# Designing a minibinder for a PadR family regulator

How does a small protein cover an exposed, partly nonpolar helix while also accommodating the charged side chains beside it? That is the problem posed by this site on a PadR family transcriptional regulator from Bacillota. All structures and binding outcomes here are computed predictions, and none comes from an assay.

Target sequence: MGGKSRGPLTEPMFYVLMSFLKRDMCGTEITEFVERRTGGRVRLGPGTLYTLLGKFQDEKLIEETEVDGRKRTYHLTSKGRSVYQEELDRLRQCVQDADEEELP

Starting binder, 89 residues: EAKLTKEEYQEFMDFFKELQEEFPIFKEFDAEALGIEIPDDIEFFLNVLKMFLGDDEDISEEDFKEAMEKINKYKEKVEKLKKKKKLLQ

The predicted pose of the binder on its target:
């Protein structure tokens, strides 16, 4: 509870972490994933995206993979996956609470 | 924690505008990210620019090297100024 929980993610943060679940990603691939996954509801400009990636890197939620050339790809660390999972669990509980309140 | 002074922010914005004029790829950086949140740490934002630069597939090797060098030079300047500020307290 204490030092482990960071609280809710913003919606863009949640979808950016989600983009890494199946493979490593670069910035343009993340933008495309989030646009497609949300049907355009969440859109990321480069400034917003790379600021989030920088913060995630500083927090060790993602890290660069070694690649030839200049292109940077990132992979989701075990800590990053845990952060994603905590938010997913929180959202599931919110839905469950609402469903139960709406029961007759 | 350490907020930028107005002068430090303006110097960074001047650097960034010059960078955009010299290397148009940085014009794709949305001004809203800069205007919505003033960076607490210029060095952090310079690293963000380097991450963005690394993903551009269209920039020539010469322009990439020049842009990276210009960013790194400014980073060194910022680091020297931070040390100077500590001594003035």
């Amino acid at each position: 509870m204490g030092g482990k929980s960071r609280g809710p993610l913003t919606e863009p943060m949640f979808y950016v972490l989600m983009s890494f679940l199946k493979r490593d990603m670069c910035g343009t691939e993340i933008t495309e994933f989030v646009e497609r996954r949300t049907g355009g509801r969440v859109r990321l400009g480069p400034g917003t995206l790379y600021t989030l990636l920088g913060k995630f890197q500083d927090e060790k939620l993602i890290e660069e993979t070694e690649v030839d050339g200049r292109k940077r790809t990132y992979h989701l660390t075990s800590k990053g996956r845990s952060v994603y999972q905590e938010e997913l669990d929180r959202l599931r509980q919110c839905v469950q609470d609402a469903d139960e309140e709406e029961l007759p | 924690e350490a907020k930028l002074t107005k002068e430090e922010y303006q110097e960074f914005m001047d650097f960034f505008k010059e960078l955009q004029e010299e290397f148009p790829i940085f014009k794709e950086f949305d001004a809203e990210a800069l205007g919505i949140e003033i960076p607490d740490d210029i060095e952090f934002f310079l690293n963000v620019l380097k991450m963005f630069l690394g993903d551009d597939e269209d920039i020539s090797e010469e322009d990439f090297k020049e842009a990276m060098e210009k960013i790194n030079k400014y980073k060194e300047k910022v680091e020297k100024l931070k040390k100077k500020k500590k001594l003035l307290q």

At the start, the binder's third helix lays F44, V48, M51 and F52 along the target helix spanning P46 to D58, helped by binder loop residue F29. Binder D55 hydrogen-bonds to target Y50, while binder E57 and E61 form salt bridges with target K71 and R70, respectively. Mutations always refer to the binder, and each candidate is built on and compared with the best design so far.

## 1. E28V/V48A/D55L

Does E28V/V48A/D55L push predicted affinity up or down? Down, by a lot.

Originally, binder E28 grazes target P46, V48 rests on target Y50 and T51, and D55 hydrogen-bonds to target Y50 and the G27 backbone. Alanine offers less nonpolar surface, and leucine's side chain cannot form those bonds. Either loss could matter, but the candidate has no reliable modelled placement to inspect.

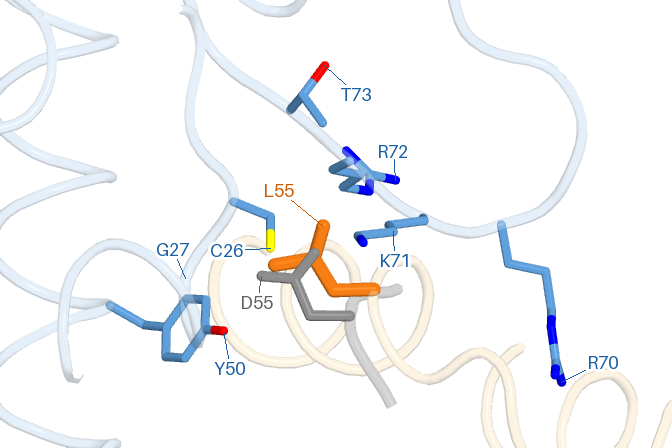
D55L overlaid on the earlier pose near target G27, Y50 and R72, with the old side chain gray, the new one orange and target residues blue. Each close-up shows one of several predicted models, with close polar atoms joined by dashes; the text goes by what most predictions agree on, which may be fewer bonds.

## 2. E28F/E61W/F64E

Would you expect E28F/E61W/F64E to make a better or a worse binder? A far worse one, the prediction says.

No dependable complex emerges. Beforehand, target R70 pairs with binder E61 and lies against binder F64. Removing both the salt bridge and the ring plausibly hurts, though the added bulk near target P46 may contribute.

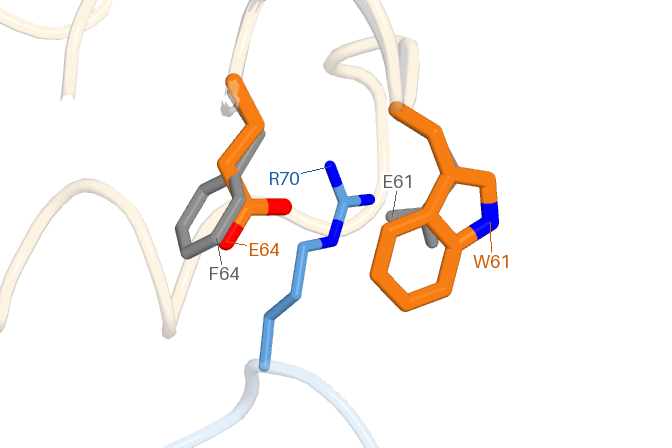
E61W and F64E overlaid on the earlier pose beside target R70.

## 3. A33E

Does the A33E candidate bind more tightly or more loosely than the starting design? More tightly, as modelled, so A33E is carried forward.

Neither alanine nor glutamate at this loop position touches the target steadily. Binder E28 now settles against target P46, which suggests an indirect adjustment, but the contacts leave the cause open.

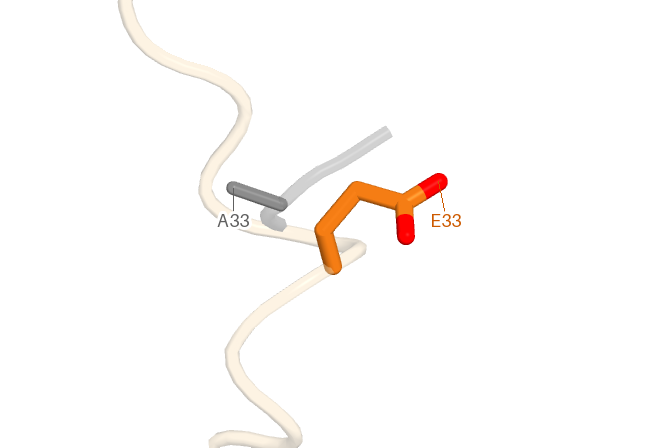
A33E, with the old binder overlaid on the new pose and no target residue close enough to draw.

## 4. M51E/D56E/S60Y

Is M51E/D56E/S60Y a stronger binder? No, it is predicted to be much weaker.

Binder M51 nestles among target Y50, L53, G54, R72 and Y74, whereas binder D56 and S60 only skim target R70. Burying a carboxylate in place of methionine would mean stripping away its water. That is a likely cost, although the candidate's position is too uncertain to confirm it.

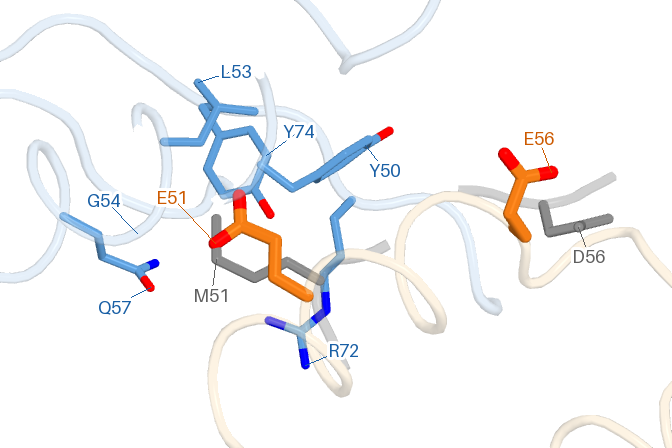
M51E and D56E overlaid on the earlier pose, with target Y50, L53, R72 and Y74.

## 5. L87A

Which way does L87A move the computed affinity? Down.

This position in the binder's fourth helix makes no lasting target contact before or after, so the interface offers no explanation. Leucine may support the binder's own fold.

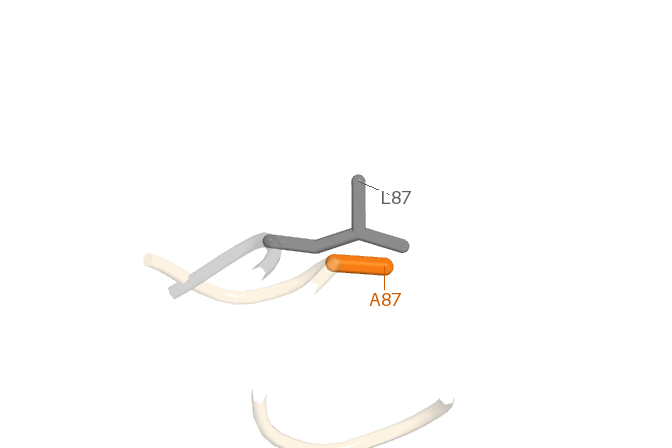
L87A, with no target residue near enough to show.

## 6. F44V/D56P/I59V

Does F44V/D56P/I59V make the binder better or worse? Much worse, by prediction.

Binder F44 spans target T51, G54, K55 and D58, and valine holds none of them. Binder V48 also loses target T51. The two loop positions keep their contacts with target R70, so the missing ring is the leading suspect.

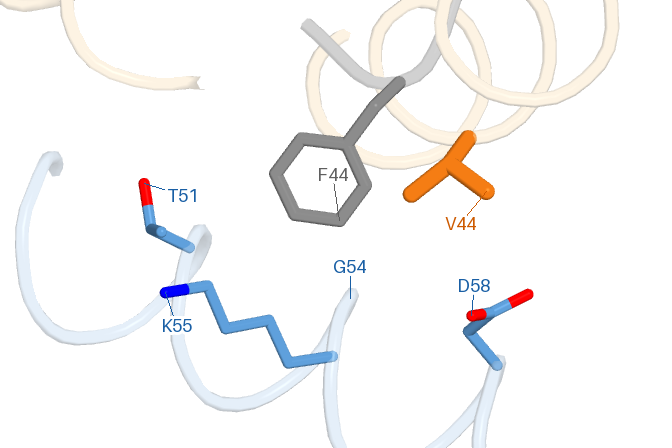
F44V beside target T51, G54, K55 and D58.

## 7. D55E/E57D/E61K

Would D55E/E57D/E61K hold the target more tightly or more loosely? Far more loosely, in the calculation.

The candidate finds no convincing placement. Lengthening binder D55 could disturb its hydrogen bonds to target Y50 and the G27 and T28 backbone, while E61K turns a partner of target R70 into a like charge. Binder E57 has only glancing contacts to lose.

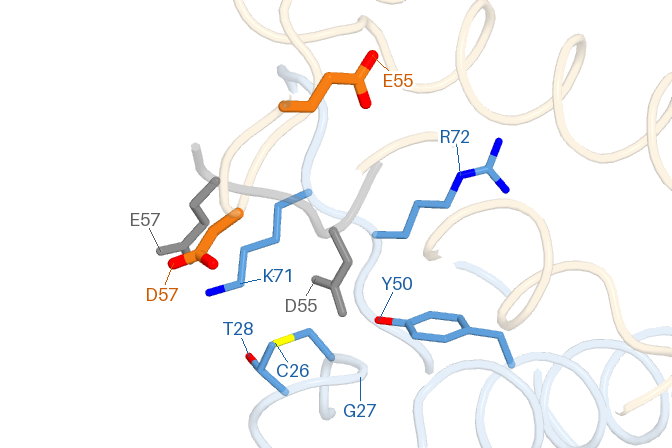
D55E and E57D overlaid on the earlier pose near target G27, T28, Y50 and K71.

## 8. M51D/G54D/F64E

Does M51D/G54D/F64E strengthen binding? No, predicted binding weakens greatly.

Acids replace the binder's nestled methionine, its ring against target R70, and a glycine whose backbone bonds to that of target K71. No trustworthy complex results. Nearby positive charges on the target apparently cannot make up for lost nonpolar packing.

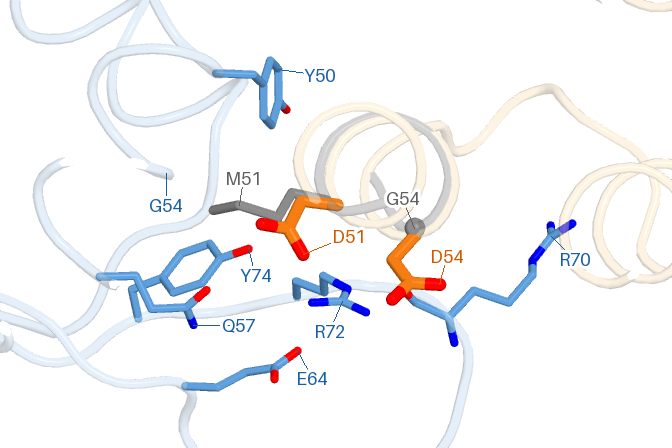
M51D and G54D overlaid on the earlier pose among target Y50, E64, R72 and Y74.

## 9. F52L/E61D/F64E

Does expected affinity rise or fall with F52L/E61D/F64E? It falls steeply.

Binder F52 covers target P46 and Y50, but leucine reaches only Y50, and binder F29 also lets go of P46. Binder D61 and E64 both fail to hold target R70, suggesting that charge needs the proper reach. Meanwhile, binder D55 trades its bond to target G27 for one to Y74.

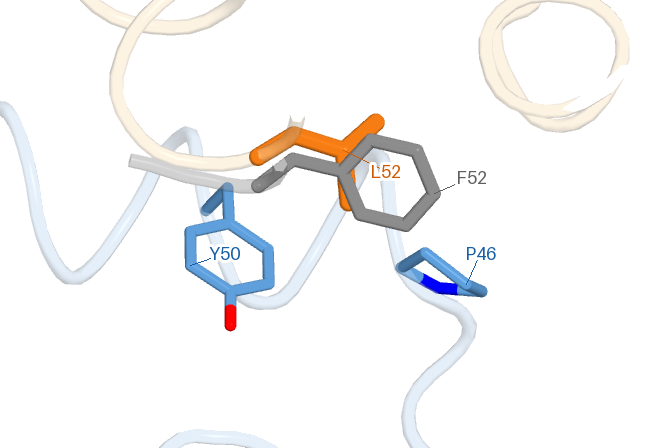
F52L beside target P46 and Y50.

## 10. F44Y/S60R/F64V

Is the binder better or worse for F44Y/S60R/F64V? Far worse, as computed.

Tyrosine adds a hydroxyl where binder F44 meets the target helix, arginine brings positive charge near target R70, and valine removes the ring that R70 leans on. With no credible bound arrangement, these possible costs cannot be separated.

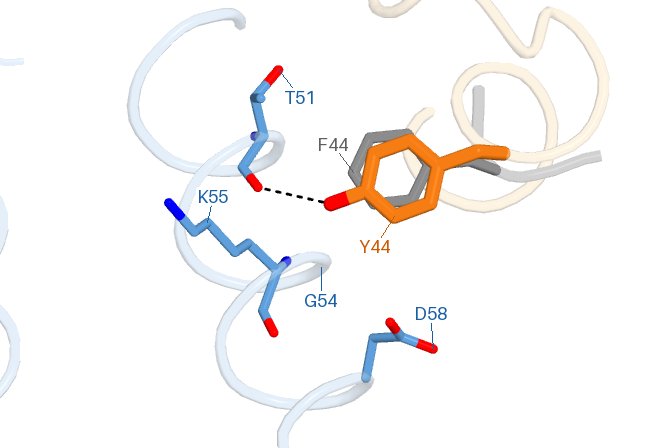
F44Y with target T51, G54, K55 and D58.

## 11. E1S/A31P/L34V

Does E1S/A31P/L34V tighten or loosen binding? It tightens predicted binding, and all three mutations join A33E.

Binder positions 1 and 31 still lack steady target contacts, and position 34 still just brushes target T51. Binder D55 gains a hydrogen bond to the target R72 backbone. Proline may stiffen the binder's loop, but no single mutation can take the credit.

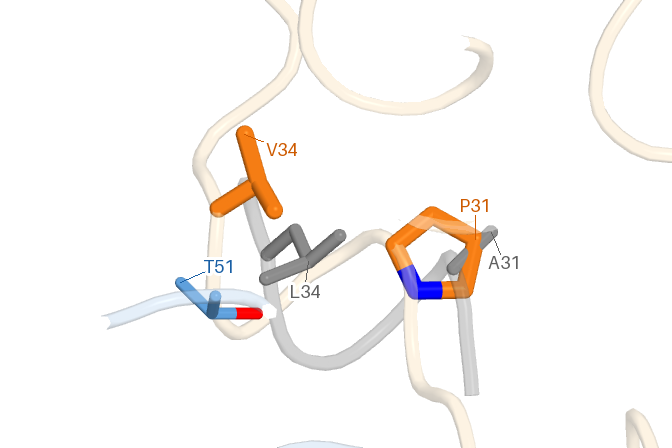
L34V and A31P, shown with target T51.

## 12. F29L/G54Y/E62K

Is F29L/G54Y/E62K a stronger binder? No, it is modelled as far weaker.

Binder F29 covers target P46, G47 and Y50, while leucine retains only P46. Binder Y54 lies against target R70 and R72 but lacks glycine's backbone bond to K71, and binder position 62 stays out of contact. Binder V48 and M51 also lose some packing. New bonds from binder E33 to the target backbone seem insufficient compensation.

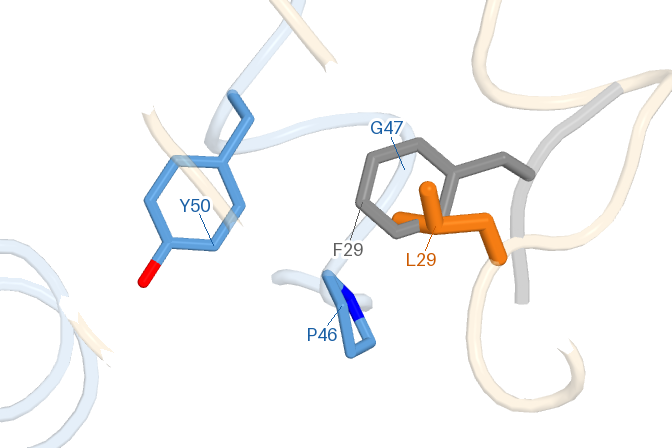
F29L beside target P46, G47 and Y50.

## 13. F29Y/D55V/D56N

Will F29Y/D55V/D56N send modelled affinity up or down? Sharply down.

Valine cannot reproduce binder D55's hydrogen bonds to target Y50 and the G27 and R72 backbones. Like the earlier D55 replacements, this candidate cannot be placed reliably. That points to a need for aspartate, though the accompanying mutations, including a new hydroxyl on binder F29, cloud the inference.

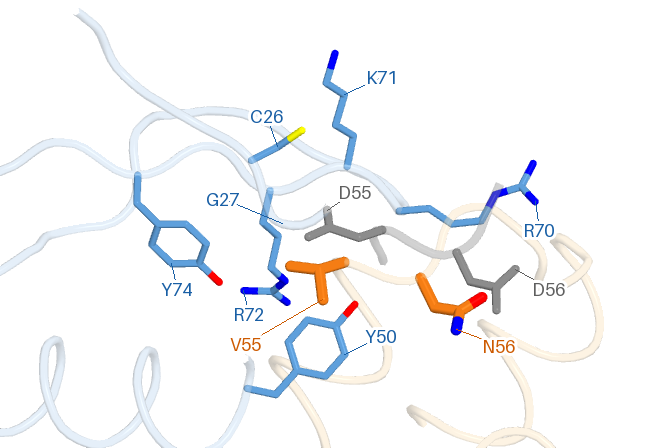
D55V and D56N near target G27, Y50, R70 and R72.

## 14. F26L/I38G/G54R

Would you judge F26L/I38G/G54R a better or a worse binder? Better, by prediction, and it becomes the best design so far.

In place of glycine's backbone bond to target K71, binder R54 forms a salt bridge with target E64, hydrogen-bonds to Y74 and lies along R70 and R72. These gains plausibly outweigh the like charge of target R72.

Elsewhere, binder E33 engages target T48 and the binder L53 backbone bonds to target R70, while binder D55 releases target G27. Binder positions 26 and 38 make no steady target contact but could help indirectly.

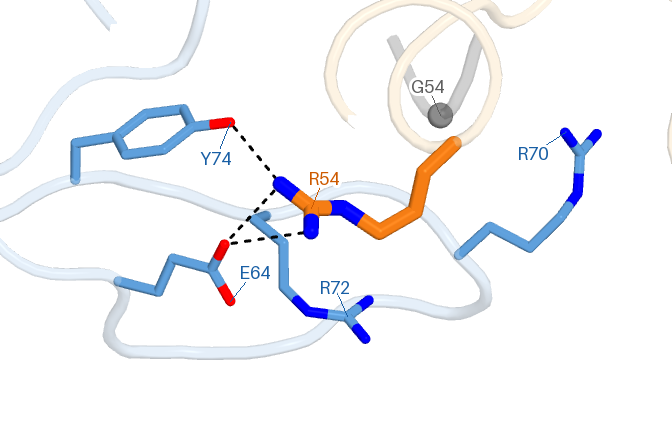
G54R among target E64, R70, R72 and Y74.

## 15. E33T

Does E33T bind more tightly or more loosely? Neither; predicted binding is about the same, and E33 stays.

Threonine gives up binder E33's hydrogen bond and packing with target T48. That contact therefore seems worth little, perhaps because water can satisfy the same groups.

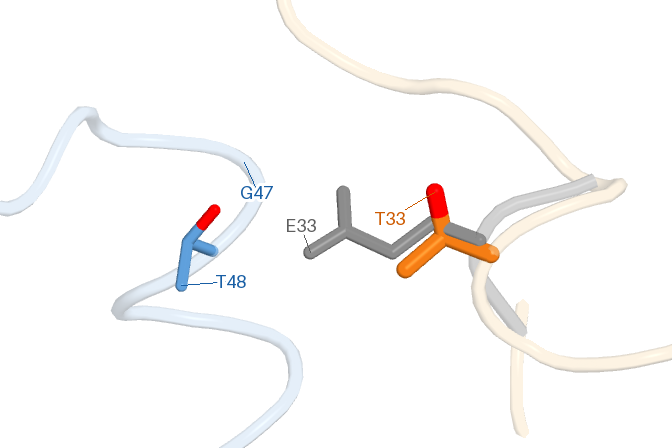
E33T near target G47 and T48.

## 16. F29P

Does F29P give a stronger binder? No, a much weaker one is predicted.

The binder's ring covers target P46, G47 and Y50, whereas proline scarcely reaches G47. Contacts with target R70, K71 and Y74 are lost too. This lone mutation shows that the position matters, probably through packing, loop shape or both.

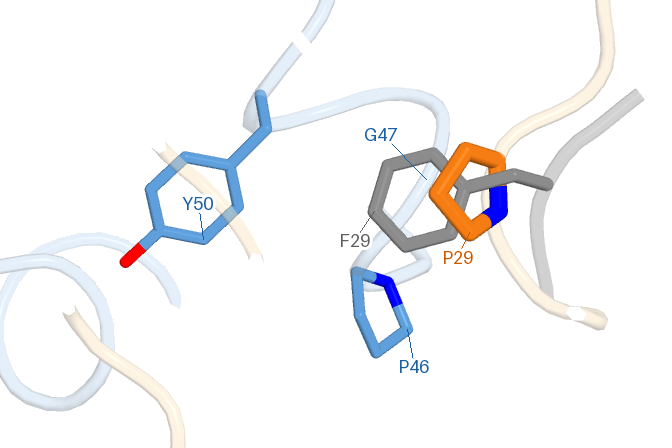
F29P beside target P46, G47 and Y50.

## 17. F44Q/V48Y/R54Y

Does F44Q/V48Y/R54Y raise or lower computed affinity? It lowers it greatly.

Binder Q44 merely grazes target D58, and binder Y48 takes over the patch that F44 vacates, adding a hydrogen bond to target D58. Binder Y54 still lies on target R70 and R72 but loses arginine's links to E64 and Y74. Binder F29 also slips off target P46. Moving a ring elsewhere apparently does not repay these losses.

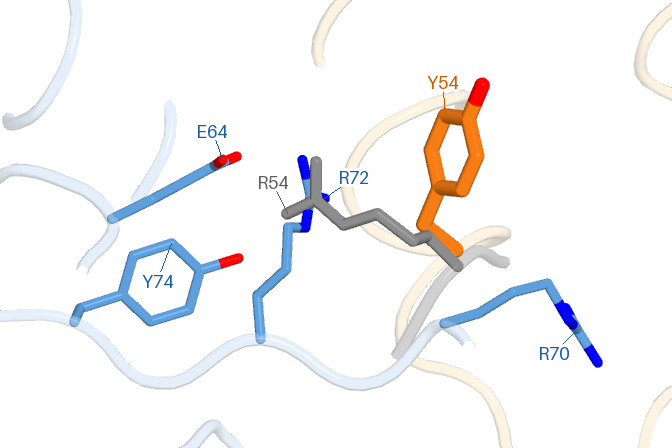
R54Y among target E64, R70, R72 and Y74.

## What this target wants

The best design overall is candidate 14, which carries E1S/F26L/A31P/A33E/L34V/I38G/G54R. It is predicted to bind far better than the start, with a confidently modelled interface.

Final sequence: SAKLTKEEYQEFMDFFKELQEEFPILKEFDPEEVGIEGPDDIEFFLNVLKMFLRDDEDISEEDFKEAMEKINKYKEKVEKLKKKKKLLQ

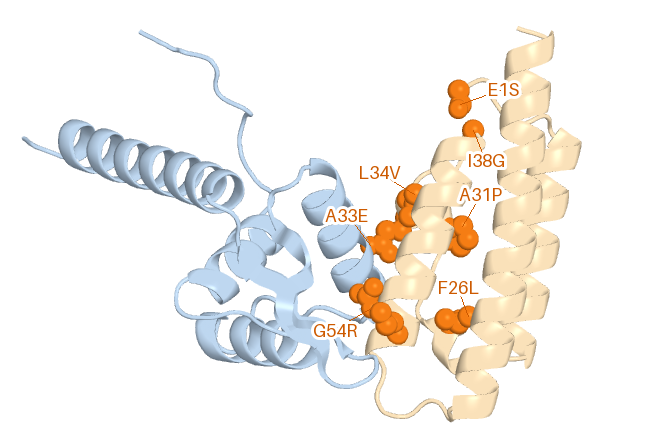
The final complex, with the target pale blue, the binder pale orange and side chains that differ from the start as orange spheres.

The predictions favor a nonpolar binder face along the target helix: phenylalanines at 29 and 52 over target P46 and Y50, phenylalanine at 44 against target G54, K55 and D58, and binder V48 and M51 between them. Beside this face, they favor polar groups with suitable reach: binder R54 toward target E64 and Y74, binder D55 toward target Y50, and binder E57 toward target K71. Target R70 is met by binder E61 and the ring of F64.

They disfavor shrinking the aromatic side chains, putting acids at binder positions 51 or 64, and replacing D55 or E61, even with the other acid. Of these positions, only 29 is tested alone, so the other preferences are inferred from combined mutations. Changes away from the interface also move predicted binding in both directions, so they should not be assumed harmless.